User: I have a 69-residue minibinder and its target, a bacterial FMN-dependent NADH:quinone oxidoreductase.

Target: MARLLYIESSPRKARSKSIEVSNAFLDAYKAANPDDEIVILDLWNMTLPEFDGYTIDAKYQVLHGQGFDDDQAKAWEAVVACCDAFKSADKYVISLPMWNFGVPYKLKHYIDVIAQPGQTFSFDPESGYSGLVTGRPAVVIYARGGSYGGEGSGMDHQKPYVEQMLGFFGFTDIQSVVIEPTLAAPQDVASTVLAAVEKSRSIAAKF

Starting binder: MSEEVRKRLYNLFGLLFASIIWGERNFSEEELEDIVEDFIENEEGLTEEDREEIRELLEKALRWLKRQR

Predicted starting complex, target first:
């Protein structure tokens, strides 16, 4: 029995193309894997620990083990709990719209919380940084209003960023479903969404 | 050195060097050496051989960091 973690980062719900395609993925996945557990992490319906100056100070104190109080330890433990939840899955699906050429701030906040030494990556004096979340596949479902292939690819700070962070955590098996453009004539959008749904179902059948 | 002490040391390195590379804080080599000496003083049960190993590991990590410029 595998555990699939679905990270949903769009606040628009029924109007979200990334959520629509992800639901098609999850339906096909359930059909192919009826005994697997699907855990949904809706970033807009949860409280993420604040990664502020107090939490950063607690992180340094706990990692060294000196001179901190119970509140500092609790702040760091909240961060570790998020890391543990992320690390507990066997398979990952992440869906997101493009916001300002990048990712929604809730996803960035989540990434900042879980990108921690000793949790999702490690350091070794001989070789430097390496990821700790290894041997696990991921699918990322991207929606964007415009098209960012070809000449527009330099403006895409969404897909390159997400895949760089997943790579930093140790993911090497990353598949993508790109829904672009979503701001176009209705028939063109419908065609784009249909193609993404078909790709997502094909991936899900073998995931 | 015990596996637990090694983990804490490597996590400390990971934290410090991420701060330098990604711009949160700057640490001089002297500051990094002082932080590591504090780590050594605060870890119980270290032999002198362990302490020397930790200092050598910092030097290796600093060489890695310089290659990242």
């Amino acid at each position: 029995m595998a555990r699939l973690l679905y990270i949903e980062s769009s606040p628009r719900k029924a109007r979200s193309k990334s959520i629509e395609v992800s639901n098609a993925f999850l339906d096909a996945y359930k059909a192919a894997n009826p005994d697997d557990e699907i855990v949904i992490l809706d970033l807009w319906n949860m409280t993420l620990p604040e990664f502020d100056g107090y939490t950063i100070d607690a992180k340094y104190q706990v990692l060294h083990g000196q001179g901190f109080d119970d509140d500092q330890a609790k702040a760091w433990e909240a961060v570790v709990a998020c890391c543990d939840a992320f690390k507990s899955a066997d398979k990952y699906v992440i869906s997101l719209p493009m916001w300002n050429f990048g990712v929604p701030y809730k996803l960035k906040h989540y990434i900042d919380v879980i990108a921690q030494p000793g949790q999702t990556f490690s350091f070794d004096p001989e070789s430097g940084y390496s990821g700790l979340v290894t041997g696990r596949p991921a699918v990322v479902i991207y929606a964007r209003g415009g098209s960012y292939g070809g000449e527009g690819s330099g403006m895409d700070h969404q897909k390159p960023y997400v895949e760089q962070m997943l790579g930093f955590f140790g993911f090497t098996d990353i598949q993508s479903v790109v829904i672009e453009p979503t701001l176009a004539a209705p028939q063109d959008v419908a065609s784009t969404v249909l193609a993404a749904v078909e790709k997502s179902r094909s991936i899900a059948a073998k995931f | 050195m015990s596996e637990e002490v090694r983990k804490r040391l490597y996590n400390l390195f990971g934290l410090l060097f991420a701060s330098i590379i990604w711009g949160e804080r700057n640490f001089s080599e002297e500051e990094l050496e002082d932080i590591v000496e504090d780590f050594i003083e605060n870890e119980e049960g270290l032999t002198e051989e362990d302490r020397e190993e930790i200092r050598e590991l910092l030097e290796k990590a600093l060489r890695w960091l310089k290659r990242q410029r």

How does it sit?

Reply: Binder helices 1 and 3 meet the target's F123, P125 and Y129. Helix 1 also lies against the target helix carrying K59, Y60 and L63, while the binder's loop residue W22 reaches target F168. Every structure and binding outcome here is computed, not measured.

User: With that as the reference, the first trial is Y10F/L15K/A61S. Binder Y10 touches target F123, D124 and P125; L15 touches K59, Y60 and L63; A61 touches F123 and P125. Gain, loss or neutral?

Reply: A large predicted loss, with no reliable placement of the binder. Lysine near target K59 may be unfavorable, but the three mutations cannot be separated.

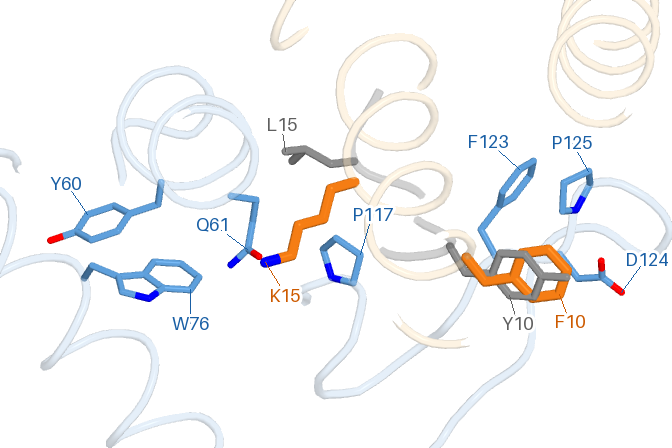
Binder L15K and Y10F near target Y60, F123 and P125, with old side chains gray, new ones orange and target residues blue. Each close-up shows one of several predicted models, with close polar atoms joined by dashes; the text counts only contacts that most of the models share.

User: What does L15A/L57E do to binding strength? Besides L15's contacts, binder L57 in helix 3 rests on target P125.

Reply: Predicted strength increases, making this the reference. A15 keeps target Y60, while E57 only grazes P125. Binder W22 gains target Y129, though binder K60 loses its salt bridge to E126. A smaller residue at 15 may let helix 1 settle better, but neither mutation is isolated.

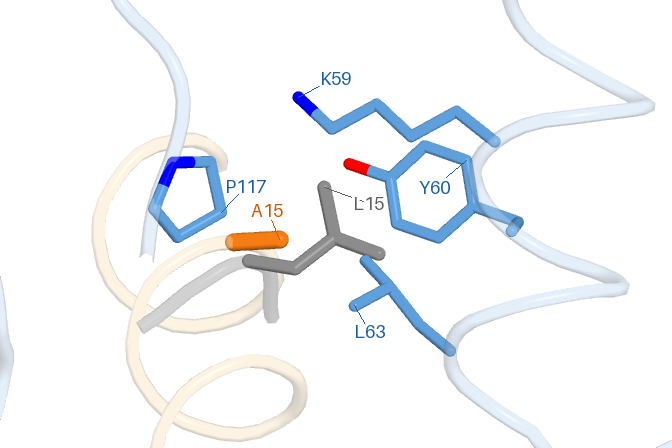
Binder L15A beside target K59, Y60 and L63.

User: Binder L16 only brushes target Y60, as E57 does P125. Is L16I/E57Y better, worse or a tie?

Reply: Worse, by prediction. Both new side chains rest against those partners, but contacts disappear elsewhere, including binder F13 with target F123 and W22 with Y129. The local gains may shift the binder out of its fit.

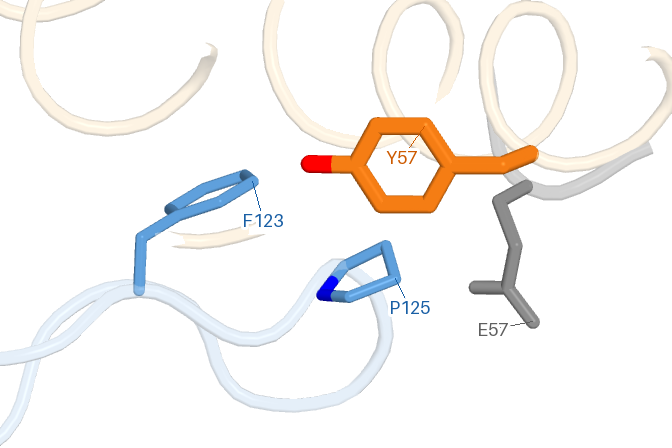
Binder E57Y near target F123 and P125.

User: Binder A15 touches target Y60, and A61 touches F123 and P125. How does A15V/A61F affect complex formation?

Reply: It is predicted to be strongly disfavored, and no dependable arrangement emerges. Both mutations add bulk at the interface, so crowding at either site is plausible.

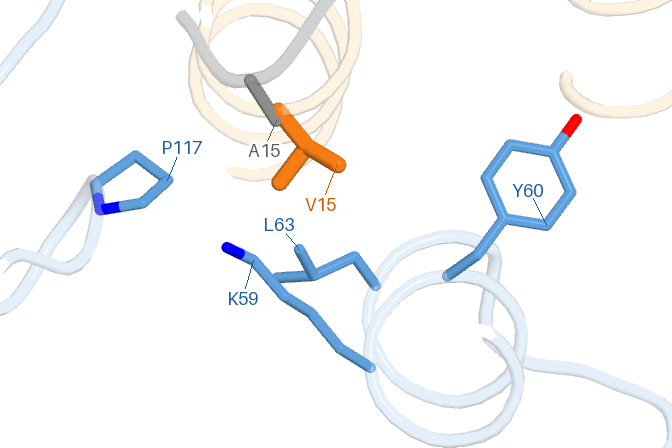
Binder A15V beside target K59, Y60 and L63.

User: In helix 3, binder K60 touches target P125, and W64 covers F123, G128 and Y129. What follows from K60L/W64Y?

Reply: Decline, as predicted, with the binder's position left uncertain. Tyrosine offers less surface than tryptophan, and leucine removes a charge near target E126. Either could matter.

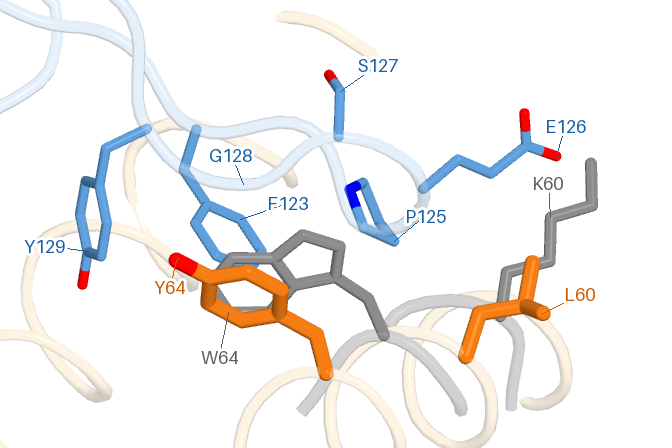
Binder W64Y and K60L near target F123, P125, E126 and Y129.

User: Binder A18 makes a backbone hydrogen bond to target Y129, while D34 in helix 2 has no lasting contact. How would you label A18K/D34S?

Reply: A predicted gain, and the new reference. K18 keeps that bond and reaches target F121 and F168, while S34 makes no stable contact. Binder F17 gains target Y129, though S19 loses a hydrogen bond to Y60. Lysine's long hydrocarbon stem probably suits the aromatic patch, but D34S may contribute too.

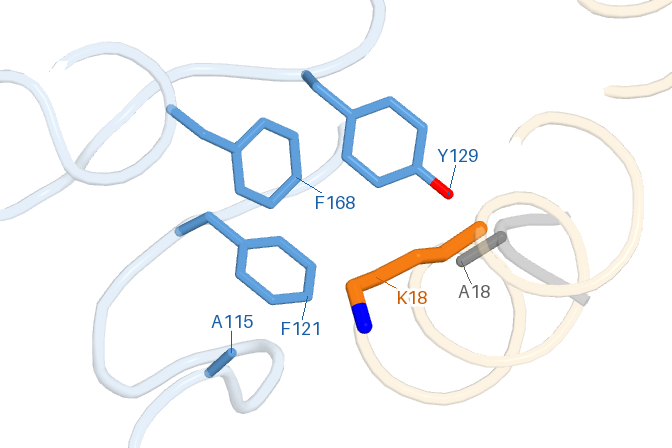
Binder A18K among target F121, Y129 and F168.

User: In helix 2, binder I35 touches target H64, and D38 has no steady partner. What is the impact of I35Y/D38S?

Reply: Predicted binding strength is essentially unaffected, so the reference stays. Y35 keeps target H64, S38 just skims it, and binder K18 adds contact with Y129. Tyrosine seems to do much the same job as isoleucine here.

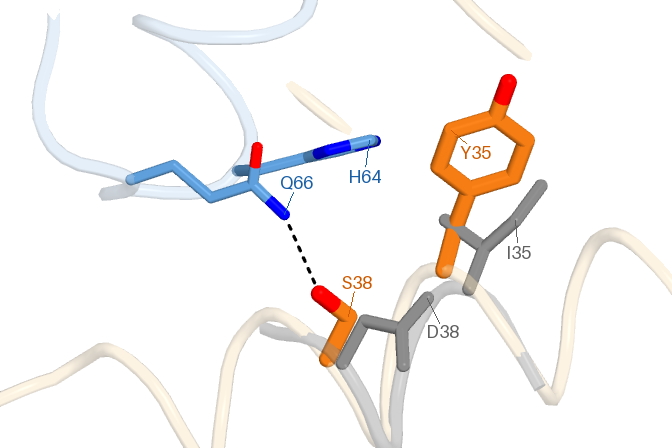
Binder I35Y and D38S near target H64 and Q66.

User: Binder F17 in helix 1 lies against target F123 and Y129. How would you tag F17A?

Reply: Worse in the predictions. A17 keeps target Y129 but loses F123, probably because a methyl group is too short. Binder A15 and L16 gain contacts with target Y60, but K18 comes close to the like-charged K59.

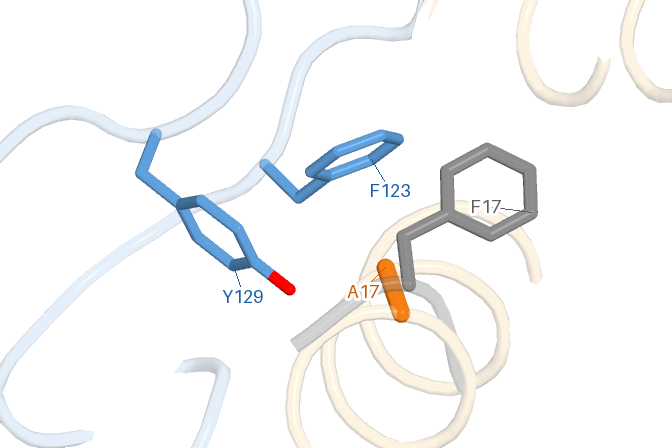
Binder F17A beside target F123 and Y129.

User: Binder Y10 spans target F123, D124 and P125. What is expected for the complex with Y10M?

Reply: Its formation is predicted to be disfavored. M10 keeps target F123 and P125 but loses D124, and binder F13 loses P125, despite some gains elsewhere. A flat ring probably covers this surface better than a flexible chain.

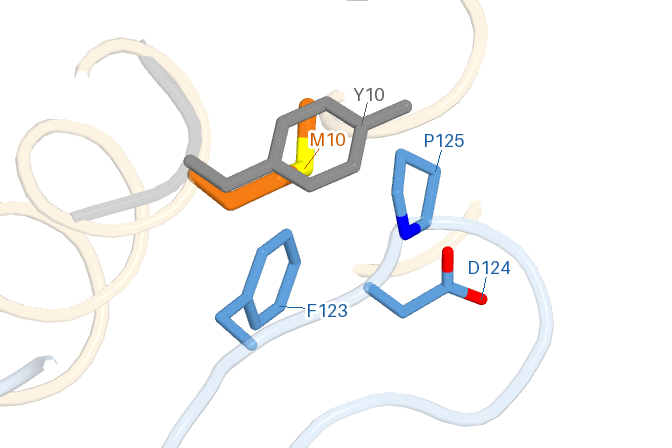
Binder Y10M beside target F123, D124 and P125.

User: Y10M/L12R/W64V changes that tyrosine again, along with binder L12, which touches target L63 and H64, and W64, which covers F123, G128 and Y129. What is the consequence?

Reply: A steep predicted decline, without a trustworthy docking. It exceeds that of Y10M alone, suggesting an added cost from charge at 12, the missing ring at 64, or both.

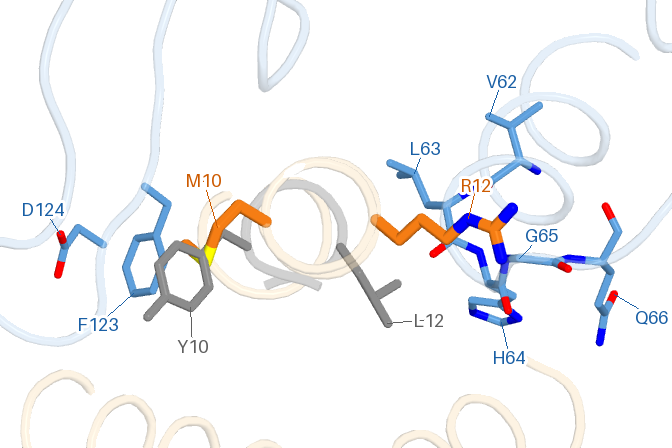
Binder L12R and Y10M, overlaid on the earlier design's pose, near target L63, H64, F123 and D124.

User: Binder N11 touches target P117 and hydrogen-bonds to the backbone of G118. Does N11Y gain, lose or stay neutral?

Reply: It is a predicted loss. Y11 lies against both target residues but lacks the hydrogen bond. A short amide seems better matched to this loop's backbone.

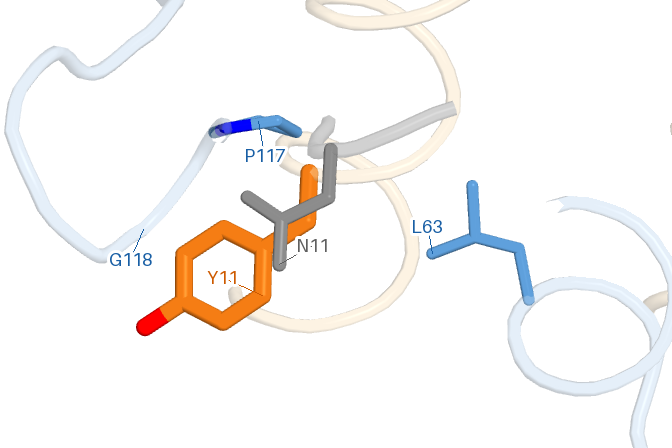
Binder N11Y near target L63, P117 and G118.

User: Binder F17 touches target F123 and Y129, I21 grazes Y129, and D38 has no steady partner. How does binding respond to F17V/I21L/D38S?

Reply: Its computed strength increases, and this becomes the reference. V17 keeps both target rings, L21 has no stable contact, and S38 hydrogen-bonds to target Q66. Binder A15, L16 and E24 all gain interactions with target Y60, although F39 loses H64. Valine may allow a closer fit while retaining the F123 contact that alanine loses, but the three mutations share the credit.

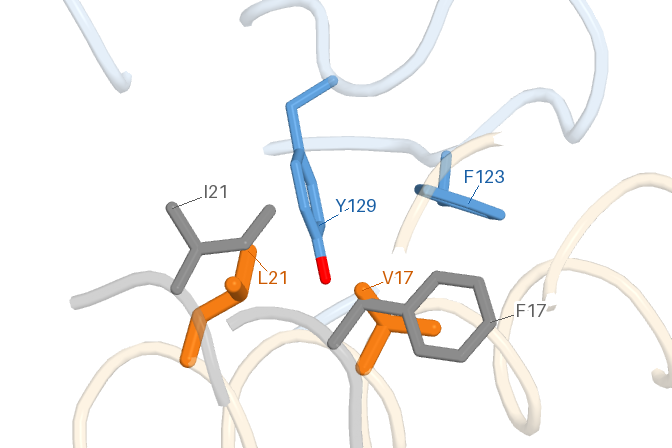
Binder F17V and I21L beside target F123 and Y129.

User: Binder I35 still touches target H64. Is I35Y on this reference better, worse or a tie?

Reply: Better, according to the prediction, so it carries forward. Y35 spans target Y60 and H64, while binder E24 gains target F51 and F39 regains H64. Y35 and S38 together gave only a tie earlier, so the benefit seems to depend on F17V or I21L, perhaps through how the binder sits.

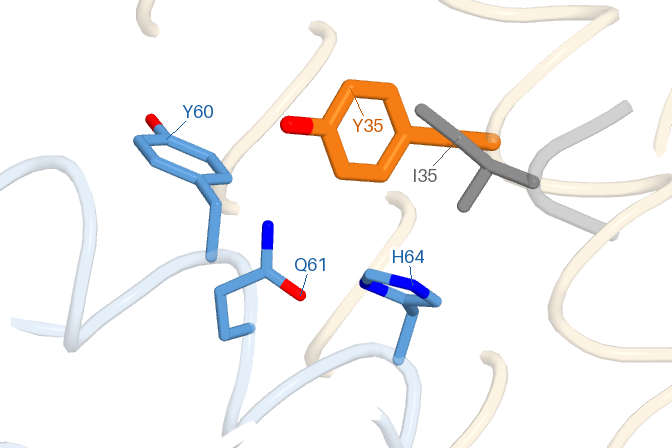
Binder I35Y near target Y60, Q61 and H64.

User: Binder Y10 now touches target D124 and P125. K18 touches F121, Y129 and F168, with its backbone bonded to Y129. How does Y10M/K18W affect complex formation?

Reply: It is predicted to be heavily disfavored. W18 keeps lysine's partners, but M10 retains only target P125. Binder N11, L12 and W22 lose target P117, H64 and F168, respectively. The bulky tryptophan may displace its neighbors, though Y10M is already unfavorable on an earlier reference.

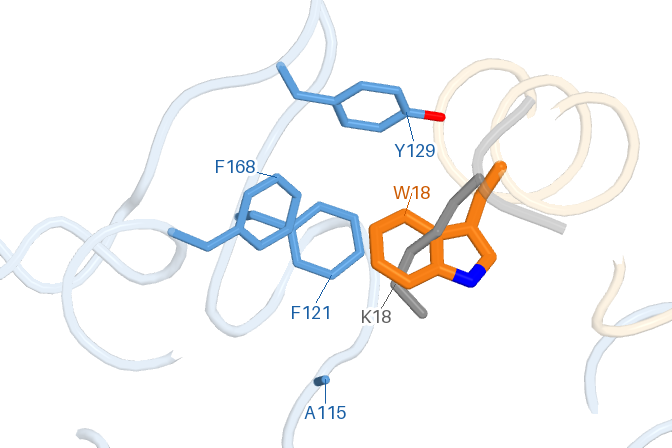
Binder K18W among target F121, Y129 and F168.

User: Binder L12 touches target L63 and H64, and V17 touches F123 and Y129. How would you sum up L12W/V17L?

Reply: A large predicted decline. W12 keeps its partners and adds a hydrogen bond to target H64, but L17 loses Y129. Binder A15 loses its bond to target Y60, and E24 loses F51 and I56. The new shapes may unseat helix 1 and the following loop, though neither is tested alone.

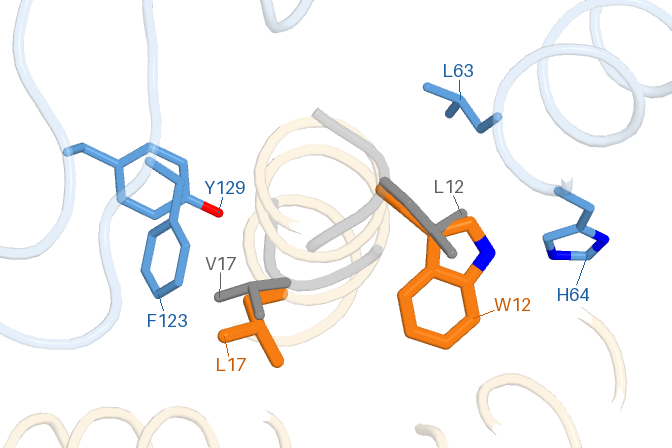
Binder L12W and V17L near target L63, H64, F123 and Y129.

User: Which design is best overall?

Reply: The one carrying L15A/F17V/A18K/I21L/D34S/I35Y/D38S/L57E. It is predicted to bind far better than the start, with a confidently modelled interface.

Final binder: MSEEVRKRLYNLFGALVKSILWGERNFSEEELESYVESFIENEEGLTEEDREEIREELEKALRWLKRQR

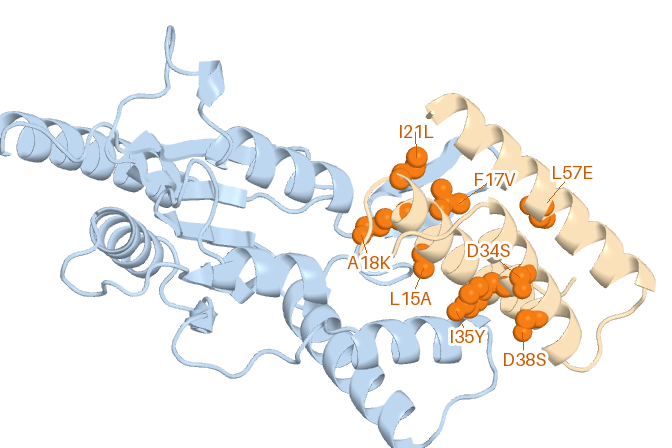
The whole final complex, with the target pale blue, the binder pale orange and side chains that differ from the start as orange spheres.

User: What does this target want from a binder?

Reply: The predictions favor close coverage of two surfaces. Around target F123, P125 and Y129, they favor aromatic binder residues Y10, F13 and W64, a small A61, and a compact hydrophobic V17. Binder G14 and K18 make backbone hydrogen bonds to Y129, and K18's long, slender side chain joins W22 at target F168. Nearby, a short polar N11 suits the target's P117 loop.

Along the target helix carrying Y60, L63 and H64, they favor binder L12, a small A15 and, in this setting, an aromatic Y35. Binder S19 and E24 hydrogen-bond to target Y60, and S38 to H64. Salt bridges link binder E24, R25 and K60 to target K59, D57 and E126, respectively, though their individual value is untested.

The clearest mutations to avoid are Y10M, N11Y and F17A, each predicted to weaken binding alone. Enlarging binder positions 12, 15 or 61, putting tryptophan at 18, or shrinking W64 also looks unfavorable, but that evidence comes only from combinations. Throughout, the predictions favor side chains that preserve the fit of the whole interface over those that merely add a local contact.